Designing a minibinder against a DUF1579 domain-containing protein from Pseudomonadota

Target sequence: MRVIPEARLSIQPIRTQDDTTPPHSRICADGQPTDTIVAGVVREACVGRDSYYLLFMTEDIPYEEALHIHLLDPGMRRVESAQIGAPYATGSFRSLQLDGSGAVNFEFMGGTTWTVRVWDRPRRHIPFFSDPRGVSRTLRFSSRLQIDGAPVPAPAR

Starting binder sequence: MSAEERARRRAEKLREIKELMREYFGDDADEEFARFLRYGPTDDDVDQLLRVLKKVLELERRRRQ

Here is the predicted structure of the unmutated complex.
Amino acid sequence: MRVIPEARLSIQPIRTQDDTTPPHSRICADGQPTDTIVAGVVREACVGRDSYYLLFMTEDIPYEEALHIHLLDPGMRRVESAQIGAPYATGSFRSLQLDGSGAVNFEFMGGTTWTVRVWDRPRRHIPFFSDPRGVSRTLRFSSRLQIDGAPVPAPAR
Amino acid sequence: MSAEERARRRAEKLREIKELMREYFGDDADEEFARFLRYGPTDDDVDQLLRVLKKVLELERRRRQ
Repeated sequence: MRVIPEARLSIQPIRTQDDTTPPHSRICADGQPTDTIVAGVVREACVGRDSYYLLFMTEDIPYEEALHIHLLDPGMRRVESAQIGAPYATGSFRSLQLDGSGAVNFEFMGGTTWTVRVWDRPRRHIPFFSDPRGVSRTLRFSSRLQIDGAPVPAPAR
Repeated sequence: MSAEERARRRAEKLREIKELMREYFGDDADEEFARFLRYGPTDDDVDQLLRVLKKVLELERRRRQ
């Protein structure tokens, strides 16, 4: 697993006149727009290997920060996605580290290290119960994304 | 119900969850059970997971028919 340069995989935010549309972007492969649309407007990081890309995006919305995690195939088509967020928690994506075992470690919110691992084949999954609190995604009974971490509530005043 | 009775019933449910996880997750079951416990499940979480595992396994048996 290696860091993917922006020249290889970049994003173009999509502007709409409908303010009810969630923030989203088009994926660009080597500077050329693709048909792939993903949630988020700020490219925080991208890592990958020959068989996939793992893209980290945020929405640039104050007080409503969400981290979107997109697994893409070699053609940069979306395979699956998940979102990390918590009410009233402030978050900033930083401290990305590849740990040599195929896991990605980073900080986002909660004062904890978050870990994302990509499996070569889908593993069985139970919606809600196979993810830590603060993770949301389409209901699935199999997944290639394993997410570990925990948000910590903001401290009392 | 006493705190000791609640703890006994929770332990029984966790044992049943572990057995159902072995059926659902196969070789991954021990890891998935440890991850579930690490997330700090409440008694309600334990009850809901037990119901979900039973339902999912029932649906998989029907699909194989």

All structures and binding outcomes described here are computed predictions rather than measurements.

1. What happens when the binder changes valine 56 to leucine and glutamate 60 to arginine? Val56 rests against the target's Phe141, and Glu60 forms a salt bridge with the target's Arg124. The result is a large predicted loss, so the starting design remains the parent, the design on which the next round builds. The variant has no reliable placement on the target, plausibly because Arg60 turns an attraction into a repulsion between positive charges.

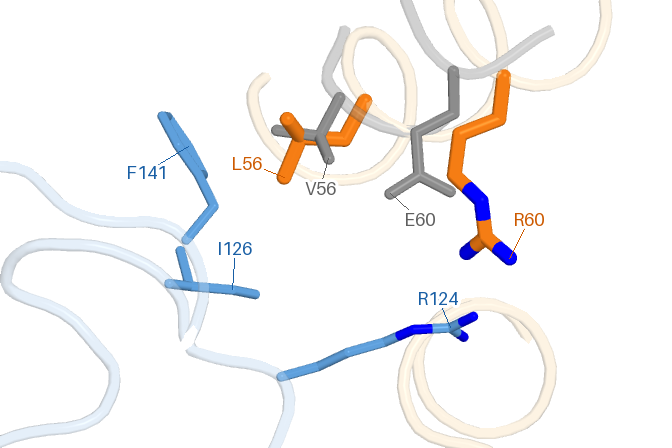
Valine 56 to leucine and glutamate 60 to arginine, with old side chains gray, new ones orange, and target Arg124, Ile126 and Phe141 blue. Only one of the repeated predictions is pictured each time, with dashes for its possible hydrogen bonds; only those that persist from model to model count as bonds in the text.

2. How does the binder fare with tyrosine 24 to arginine and glutamine 48 to glutamate? Tyr24 lies against target Arg124 and Ile126 and makes backbone-involving hydrogen bonds with Arg124, His125 and Phe141, while Gln48 grazes target Phe129. This variant ranks far lower than the parent and is dropped. No convincing complex emerges, probably because a positive charge replaces a well-fitted ring beside the target's Arg124.

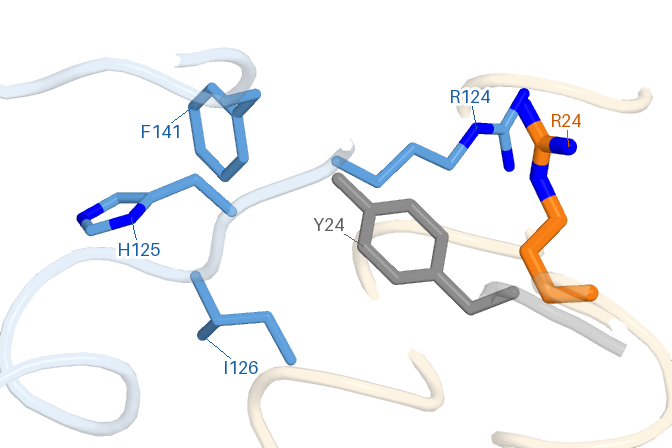
Tyrosine 24 to arginine, overlaid on the parent's pose, with target Arg124, His125, Ile126 and Phe141.

3. What about glutamine 48 to methionine with glutamate 60 to aspartate? Gln48 only brushes target Phe129, and Glu60 pairs with target Arg124. Predicted affinity increases, and this design becomes the parent. Met48 now packs against Phe129, while the shorter Asp60 keeps the salt bridge. A nonpolar side chain likely suits the aromatic ring better than an amide does, though neither substitution is tested alone.

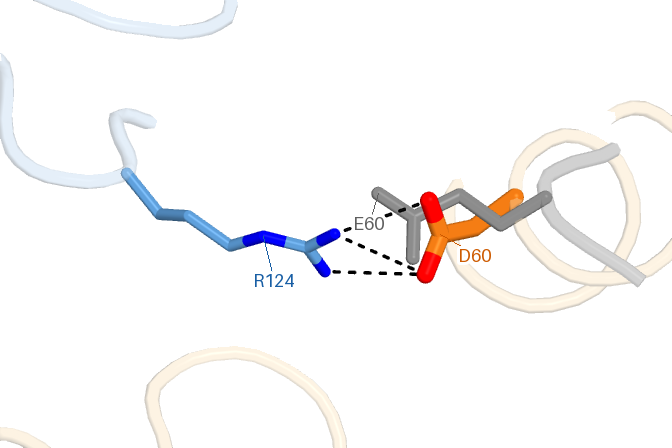
Glutamate 60 to aspartate, shown with target Arg124.

4. What follows from glutamate 32 to lysine and tyrosine 39 to aspartate? Glu32 makes faint contact with target Ser130 and Gln146; Tyr39 covers target Asp131 and Pro132 and hydrogen-bonds to Asp148. Predicted affinity decreases sharply, and the parent stays. The bound arrangement is uncertain, but Asp39 would put a negative charge near two target aspartates. The charge reversal at binder position 32 may also contribute.

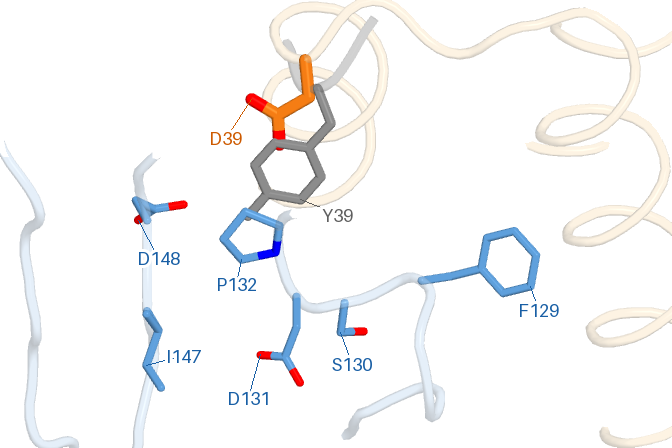
Tyrosine 39 to aspartate, with target residues including Asp131, Pro132 and Asp148.

5. How do aspartate 28 to glutamine and glutamate 32 to serine affect the design? Asp28 packs against target Arg123 and forms a salt bridge with it, and Glu32 skims target Ser130 and Gln146. The pair underperforms the parent in silico and is set aside. Gln28 keeps the packing without the salt bridge, and Ser32 has no lasting contact. Either change could account for the decline.

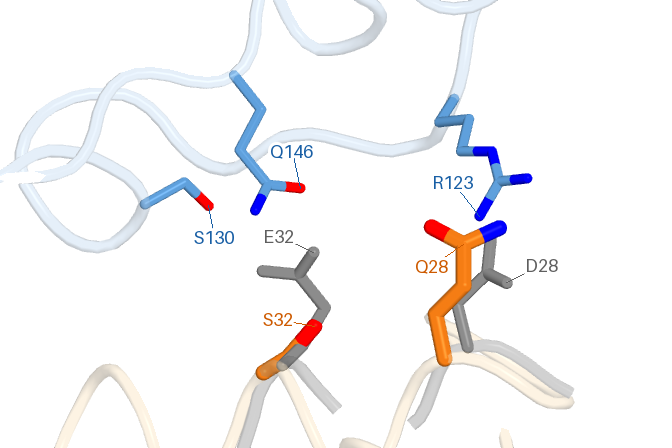
Aspartate 28 to glutamine and glutamate 32 to serine, with target Arg123, Ser130 and Gln146.

6. What comes of phenylalanine 25 to histidine and leucine 49 to glutamine? Phe25 sits against target Arg124 and Ile126, and Leu49 against target Ile126 and Phe129. A large predicted loss leaves the parent in place. The variant cannot be positioned with confidence. Both substitutions add polarity where the target offers nonpolar side chains, which probably undermines the packing around Ile126.

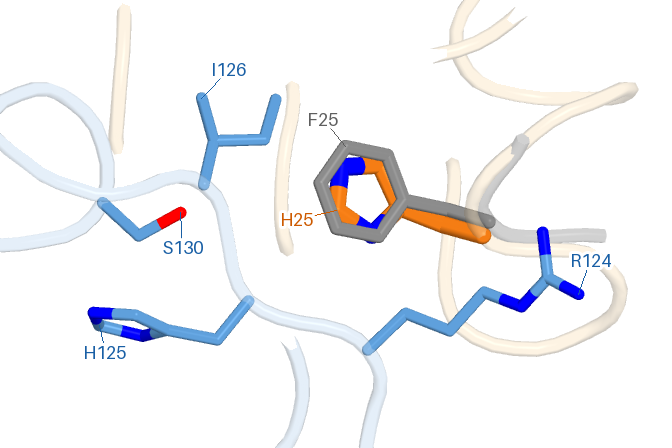
Phenylalanine 25 to histidine, with target Arg124, His125, Ile126 and Ser130.

7. Where do aspartate 28 to phenylalanine and phenylalanine 36 to tyrosine lead? Asp28 pairs with target Arg123, and Phe36 leans on target Phe129. Predicted affinity is essentially unchanged, and the parent is kept. Phe28 packs against Arg123 without a salt bridge, while Tyr36 hardly reaches Phe129, which binder Val52 now meets. Binder Arg38 loses its salt bridge to target Asp148, and binder Leu53 leaves target Ile126. The new packing may offset these losses.

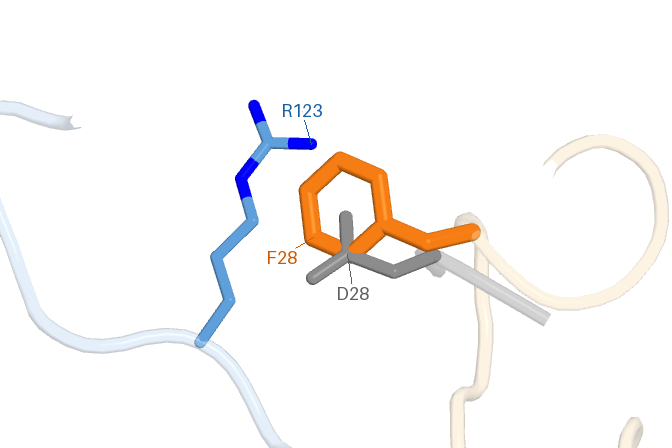
Aspartate 28 to phenylalanine, shown with target Arg123.

8. What is the effect of phenylalanine 25 to tryptophan and methionine 48 to tryptophan? Phe25 contacts target Arg124 and Ile126, and Met48 contacts target Phe129. The design ranks far lower and is discarded. On the target, Trp25 adds Phe129 and a hydrogen bond to the Arg124 backbone, and Trp48 adds Phe128. Binder Met21 and Glu32 gain contacts too. However, binder Arg38, Leu53 and Val56 lose target Asp148, Ile126 and Phe141, respectively, suggesting that the bulky rings displace other parts of the interface.

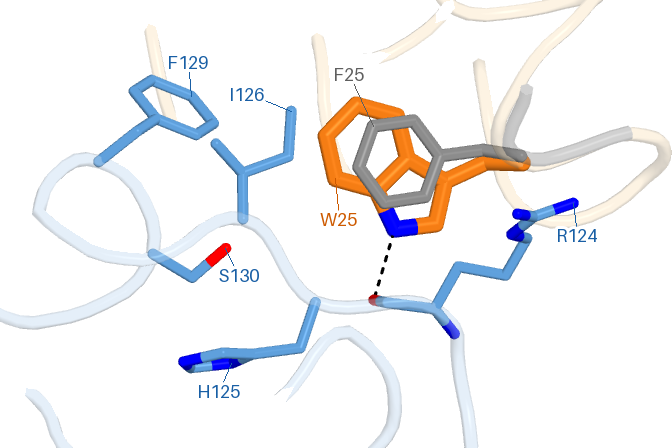
Phenylalanine 25 to tryptophan, with target residues including Arg124, Ile126 and Phe129.

9. How does the design respond to aspartate 28 to serine and arginine 35 to leucine? Asp28 pairs with target Arg123. Arg35 hydrogen-bonds to the backbone of target Ser130 and Ile147, lies along Gln146 and forms a salt bridge with Asp148. Predicted affinity decreases steeply, so neither substitution is kept. No dependable complex is found. Leucine can make none of arginine's polar interactions, a likely cost, though Ser28 gives up a charge as well.

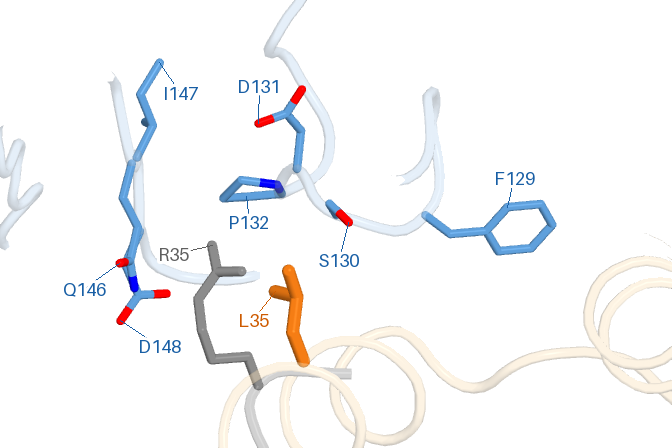
Arginine 35 to leucine, with target residues including Ser130, Gln146, Ile147 and Asp148.

10. What if the substitutions are arginine 35 to tyrosine and aspartate 45 to glutamate? Arg35 links target Ser130 to the strand from Gln146 to Asp148, while Asp45 in this parent only grazes target Phe129 and Arg133. The variant underperforms badly in silico, and the parent stands. Its placement is unresolved. Losing Arg35 is common to this round and the previous one, making it the likelier cause.

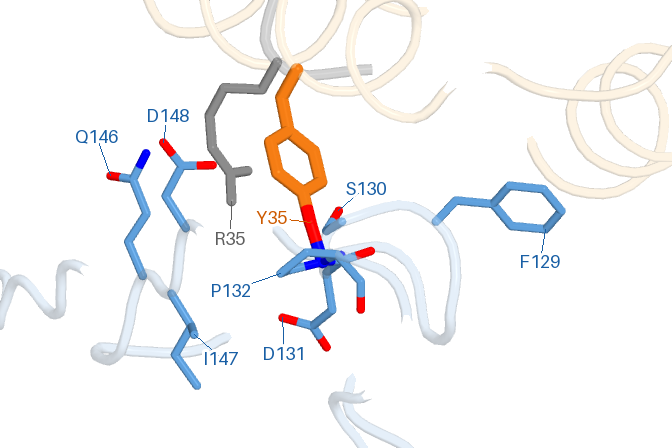
Arginine 35 to tyrosine, with target residues including Ser130, Gln146, Ile147 and Asp148.

11. What do tyrosine 39 to arginine and leucine 49 to asparagine do? Tyr39 meets target Asp131, Pro132 and Asp148, and Leu49 meets target Ile126 and Phe129. They bring a predicted loss and are not retained. Arg39 keeps the packing but trades the Asp148 hydrogen bond for one to the Phe129 backbone, and Asn49 loses Ile126. Binder Met21, Arg35 and Val56 gain packing, but the binder's Arg38 salt bridge and Met48 packing disappear. A less hydrophobic surface around position 49 may be partly responsible.

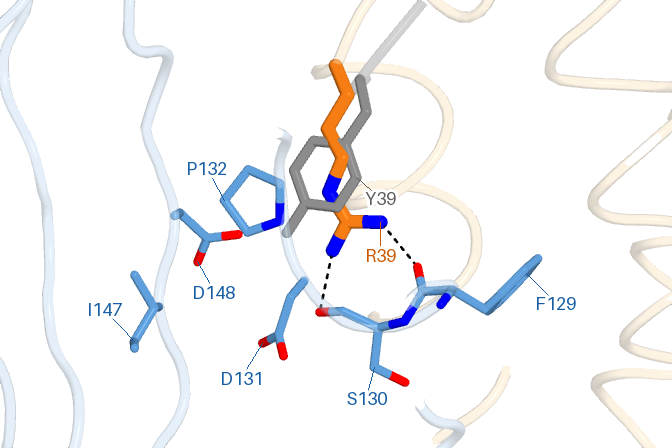
Tyrosine 39 to arginine, with target residues including Phe129, Asp131, Pro132 and Asp148.

12. How about tyrosine 39 to asparagine with valine 56 to leucine? Tyr39 contacts target Asp131, Pro132 and Asp148, and Val56 touches target Phe141. This design outperforms the parent in silico and replaces it. Leu56 reaches target Ile126 as well as Phe141, while Asn39 keeps the packing against Pro132. Binder Tyr24 loses its hydrogen bond to target His125. Fuller nonpolar packing may outweigh the lost contacts, and leucine's presence here points to Arg60 as the problem in round 1.

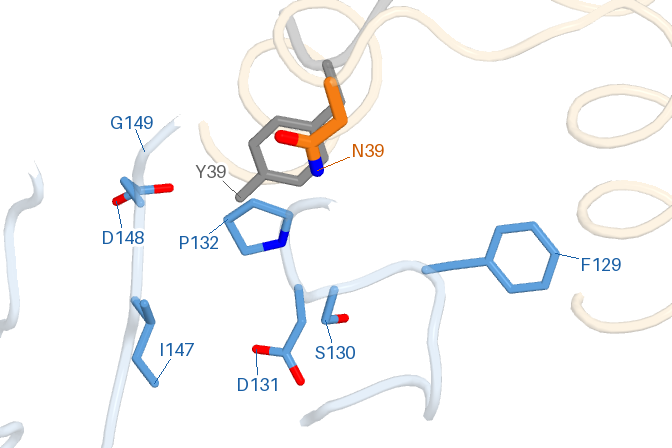
Tyrosine 39 to asparagine, with target residues including Asp131, Pro132 and Asp148.

13. What results from asparagine 39 to serine and aspartate 60 to glycine? Asn39 rests on target Pro132, and Asp60 pairs with target Arg124. The predicted loss is large, and the parent is unchanged. Ser39 merely brushes target Arg133 and Gly60 has no steady partner, although binder Tyr24 regains its bond to target His125. The missing salt bridge and packing probably matter, and glycine may also loosen the helix.

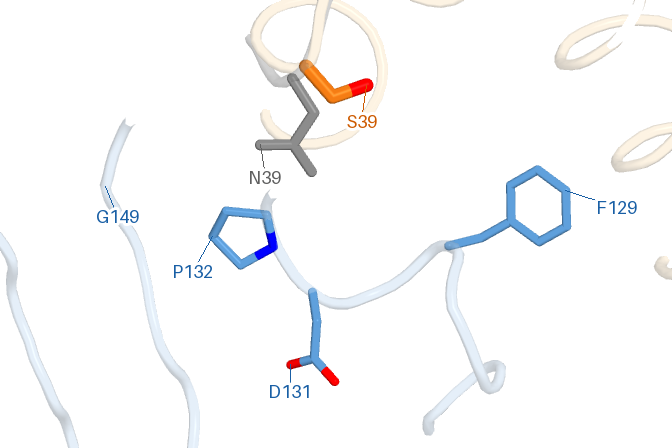
Asparagine 39 to serine, with target Phe129, Asp131, Pro132 and Gly149.

14. What happens with aspartate 28 to glutamine and aspartate 45 to glutamate? Asp28 pairs with target Arg123, and Asp45 scarcely reaches target Phe129. A predicted gain makes this the new parent. Glu45 packs against target Phe128 and forms a salt bridge with Arg133, while Gln28 keeps only the packing with Arg123. Binder Glu32 and Asn39 gain hydrogen bonds to target Ser130 and Arg133, respectively. Binder Arg35 now lies against Ser130 but loses its hydrogen bonds to the target backbone. Glutamate's extra reach plausibly helps, although the two substitutions are not separated.

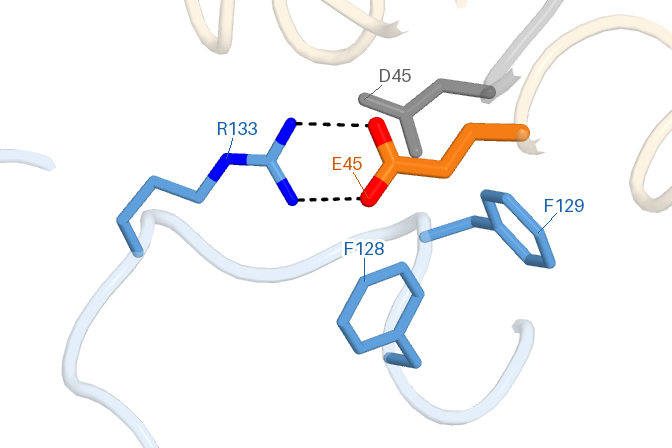
Aspartate 45 to glutamate, with target Phe128, Phe129 and Arg133.

15. How does the binder handle arginine 35 to tyrosine and glutamate 45 to arginine? Arg35 contacts target Ser130, Gln146 and Asp148, and Glu45 contacts target Phe128 and Arg133. Ranking far lower, the variant is dropped. Tyr35 lies along target Ser130 to Pro132, Arg45 meets target Phe129, and both hydrogen-bond to the target backbone. These contacts apparently cannot replace the salt bridges to Asp148 and Arg133, or the hold that binder Asn39 loses on target Asp131 to Arg133.

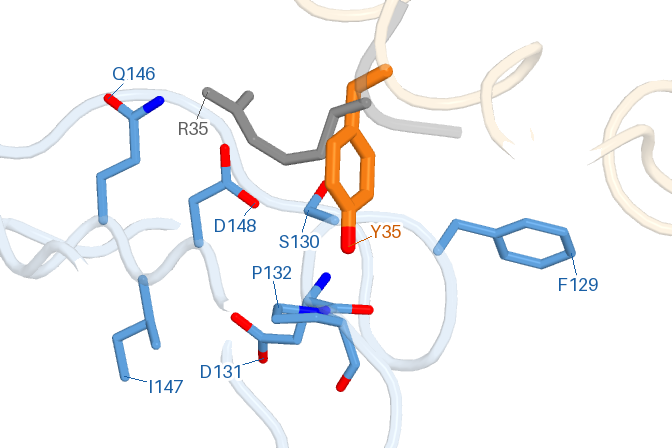
Arginine 35 to tyrosine, with target residues including Ser130, Asp131, Pro132 and Asp148.

16. What comes of tyrosine 24 to glutamine and glutamate 45 to alanine? Tyr24 lies against target Arg124 and Ile126, with a backbone hydrogen bond to Arg124, and Glu45 engages target Phe128 and Arg133. Predicted affinity decreases greatly, so the parent remains. No trustworthy bound structure appears. Removing both an aromatic ring and a salt bridge likely weakens separate parts of the interface at once.

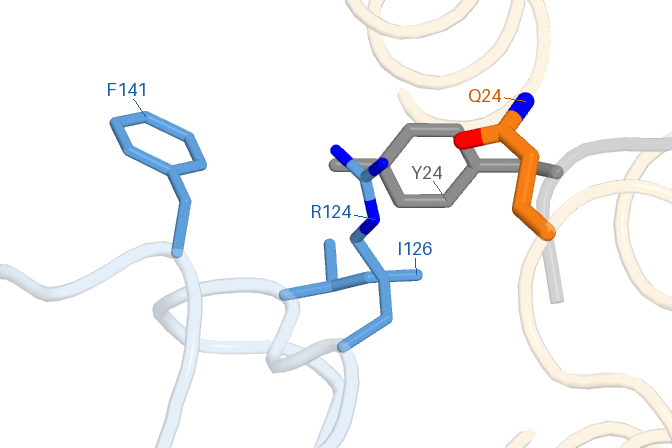
Tyrosine 24 to glutamine, with target Arg124, Ile126 and Phe141.

17. What about tyrosine 24 to lysine with leucine 53 to phenylalanine? Tyr24 contacts target Arg124 and Ile126, and Leu53 also sits against Ile126. The pair underperforms by a wide margin in silico and is not kept. With no reliable placement, the reason is tentative: lysine may be repelled by the target's Arg124, and phenylalanine may crowd its Ile126.

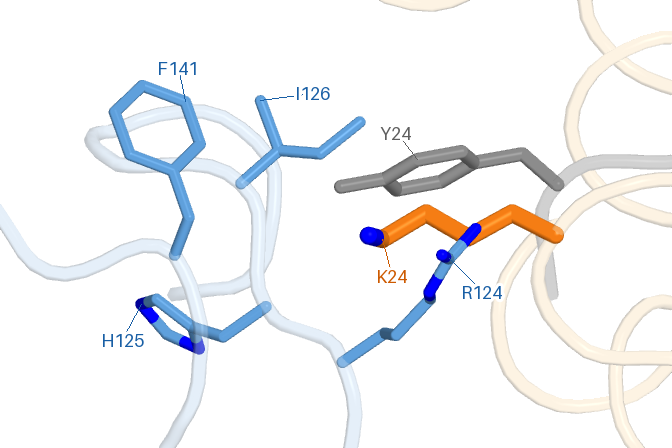
Tyrosine 24 to lysine, overlaid on the parent's pose, with target Arg124, His125, Ile126 and Phe141.

The best design overall comes from round 14. It ranks far higher than the start, and its interface is predicted with confidence. It carries Met48 and Asp60 from round 3, Asn39 and Leu56 from round 12, and Gln28 and Glu45 from round 14.

Final binder sequence: MSAEERARRRAEKLREIKELMREYFGDQADEEFARFLRNGPTDDEVDMLLRVLKKLLELDRRRRQ

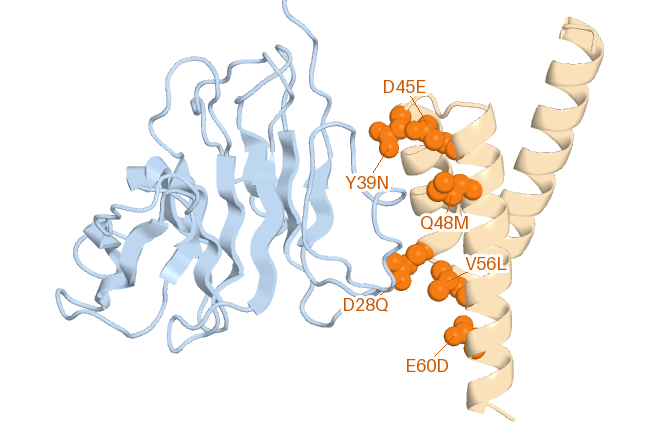
The final complex, with the target pale blue, the binder pale orange, and side chains that differ from the start as orange spheres.

What does this target want from a binder? The predictions favor a nonpolar surface over the target's Ile126, Phe129 and Phe141. The binder supplies it with aromatic Tyr24, Phe25 and Phe36, methionine at 48, and leucines at 49, 53 and 56. Around that surface they favor complementary charges: binder arginines at 35 and 38 for target Asp148, glutamate at 45 for target Arg133, and an acidic residue at 60 for target Arg124. Asparagine at binder position 39 suits the target loop around Pro132, and binder Glu32 reaches target Ser130. Binder position 28 appears more tolerant, since its salt bridge can be given up.

The predictions disfavor designs that replace the binder's Tyr24 or Arg35, make positions 25 and 49 polar, put tryptophans at both 25 and 48, place an acid at 39, or remove the negative charge at 32, 45 or 60. Because the substitutions come in pairs, each preference for a single position remains an inference.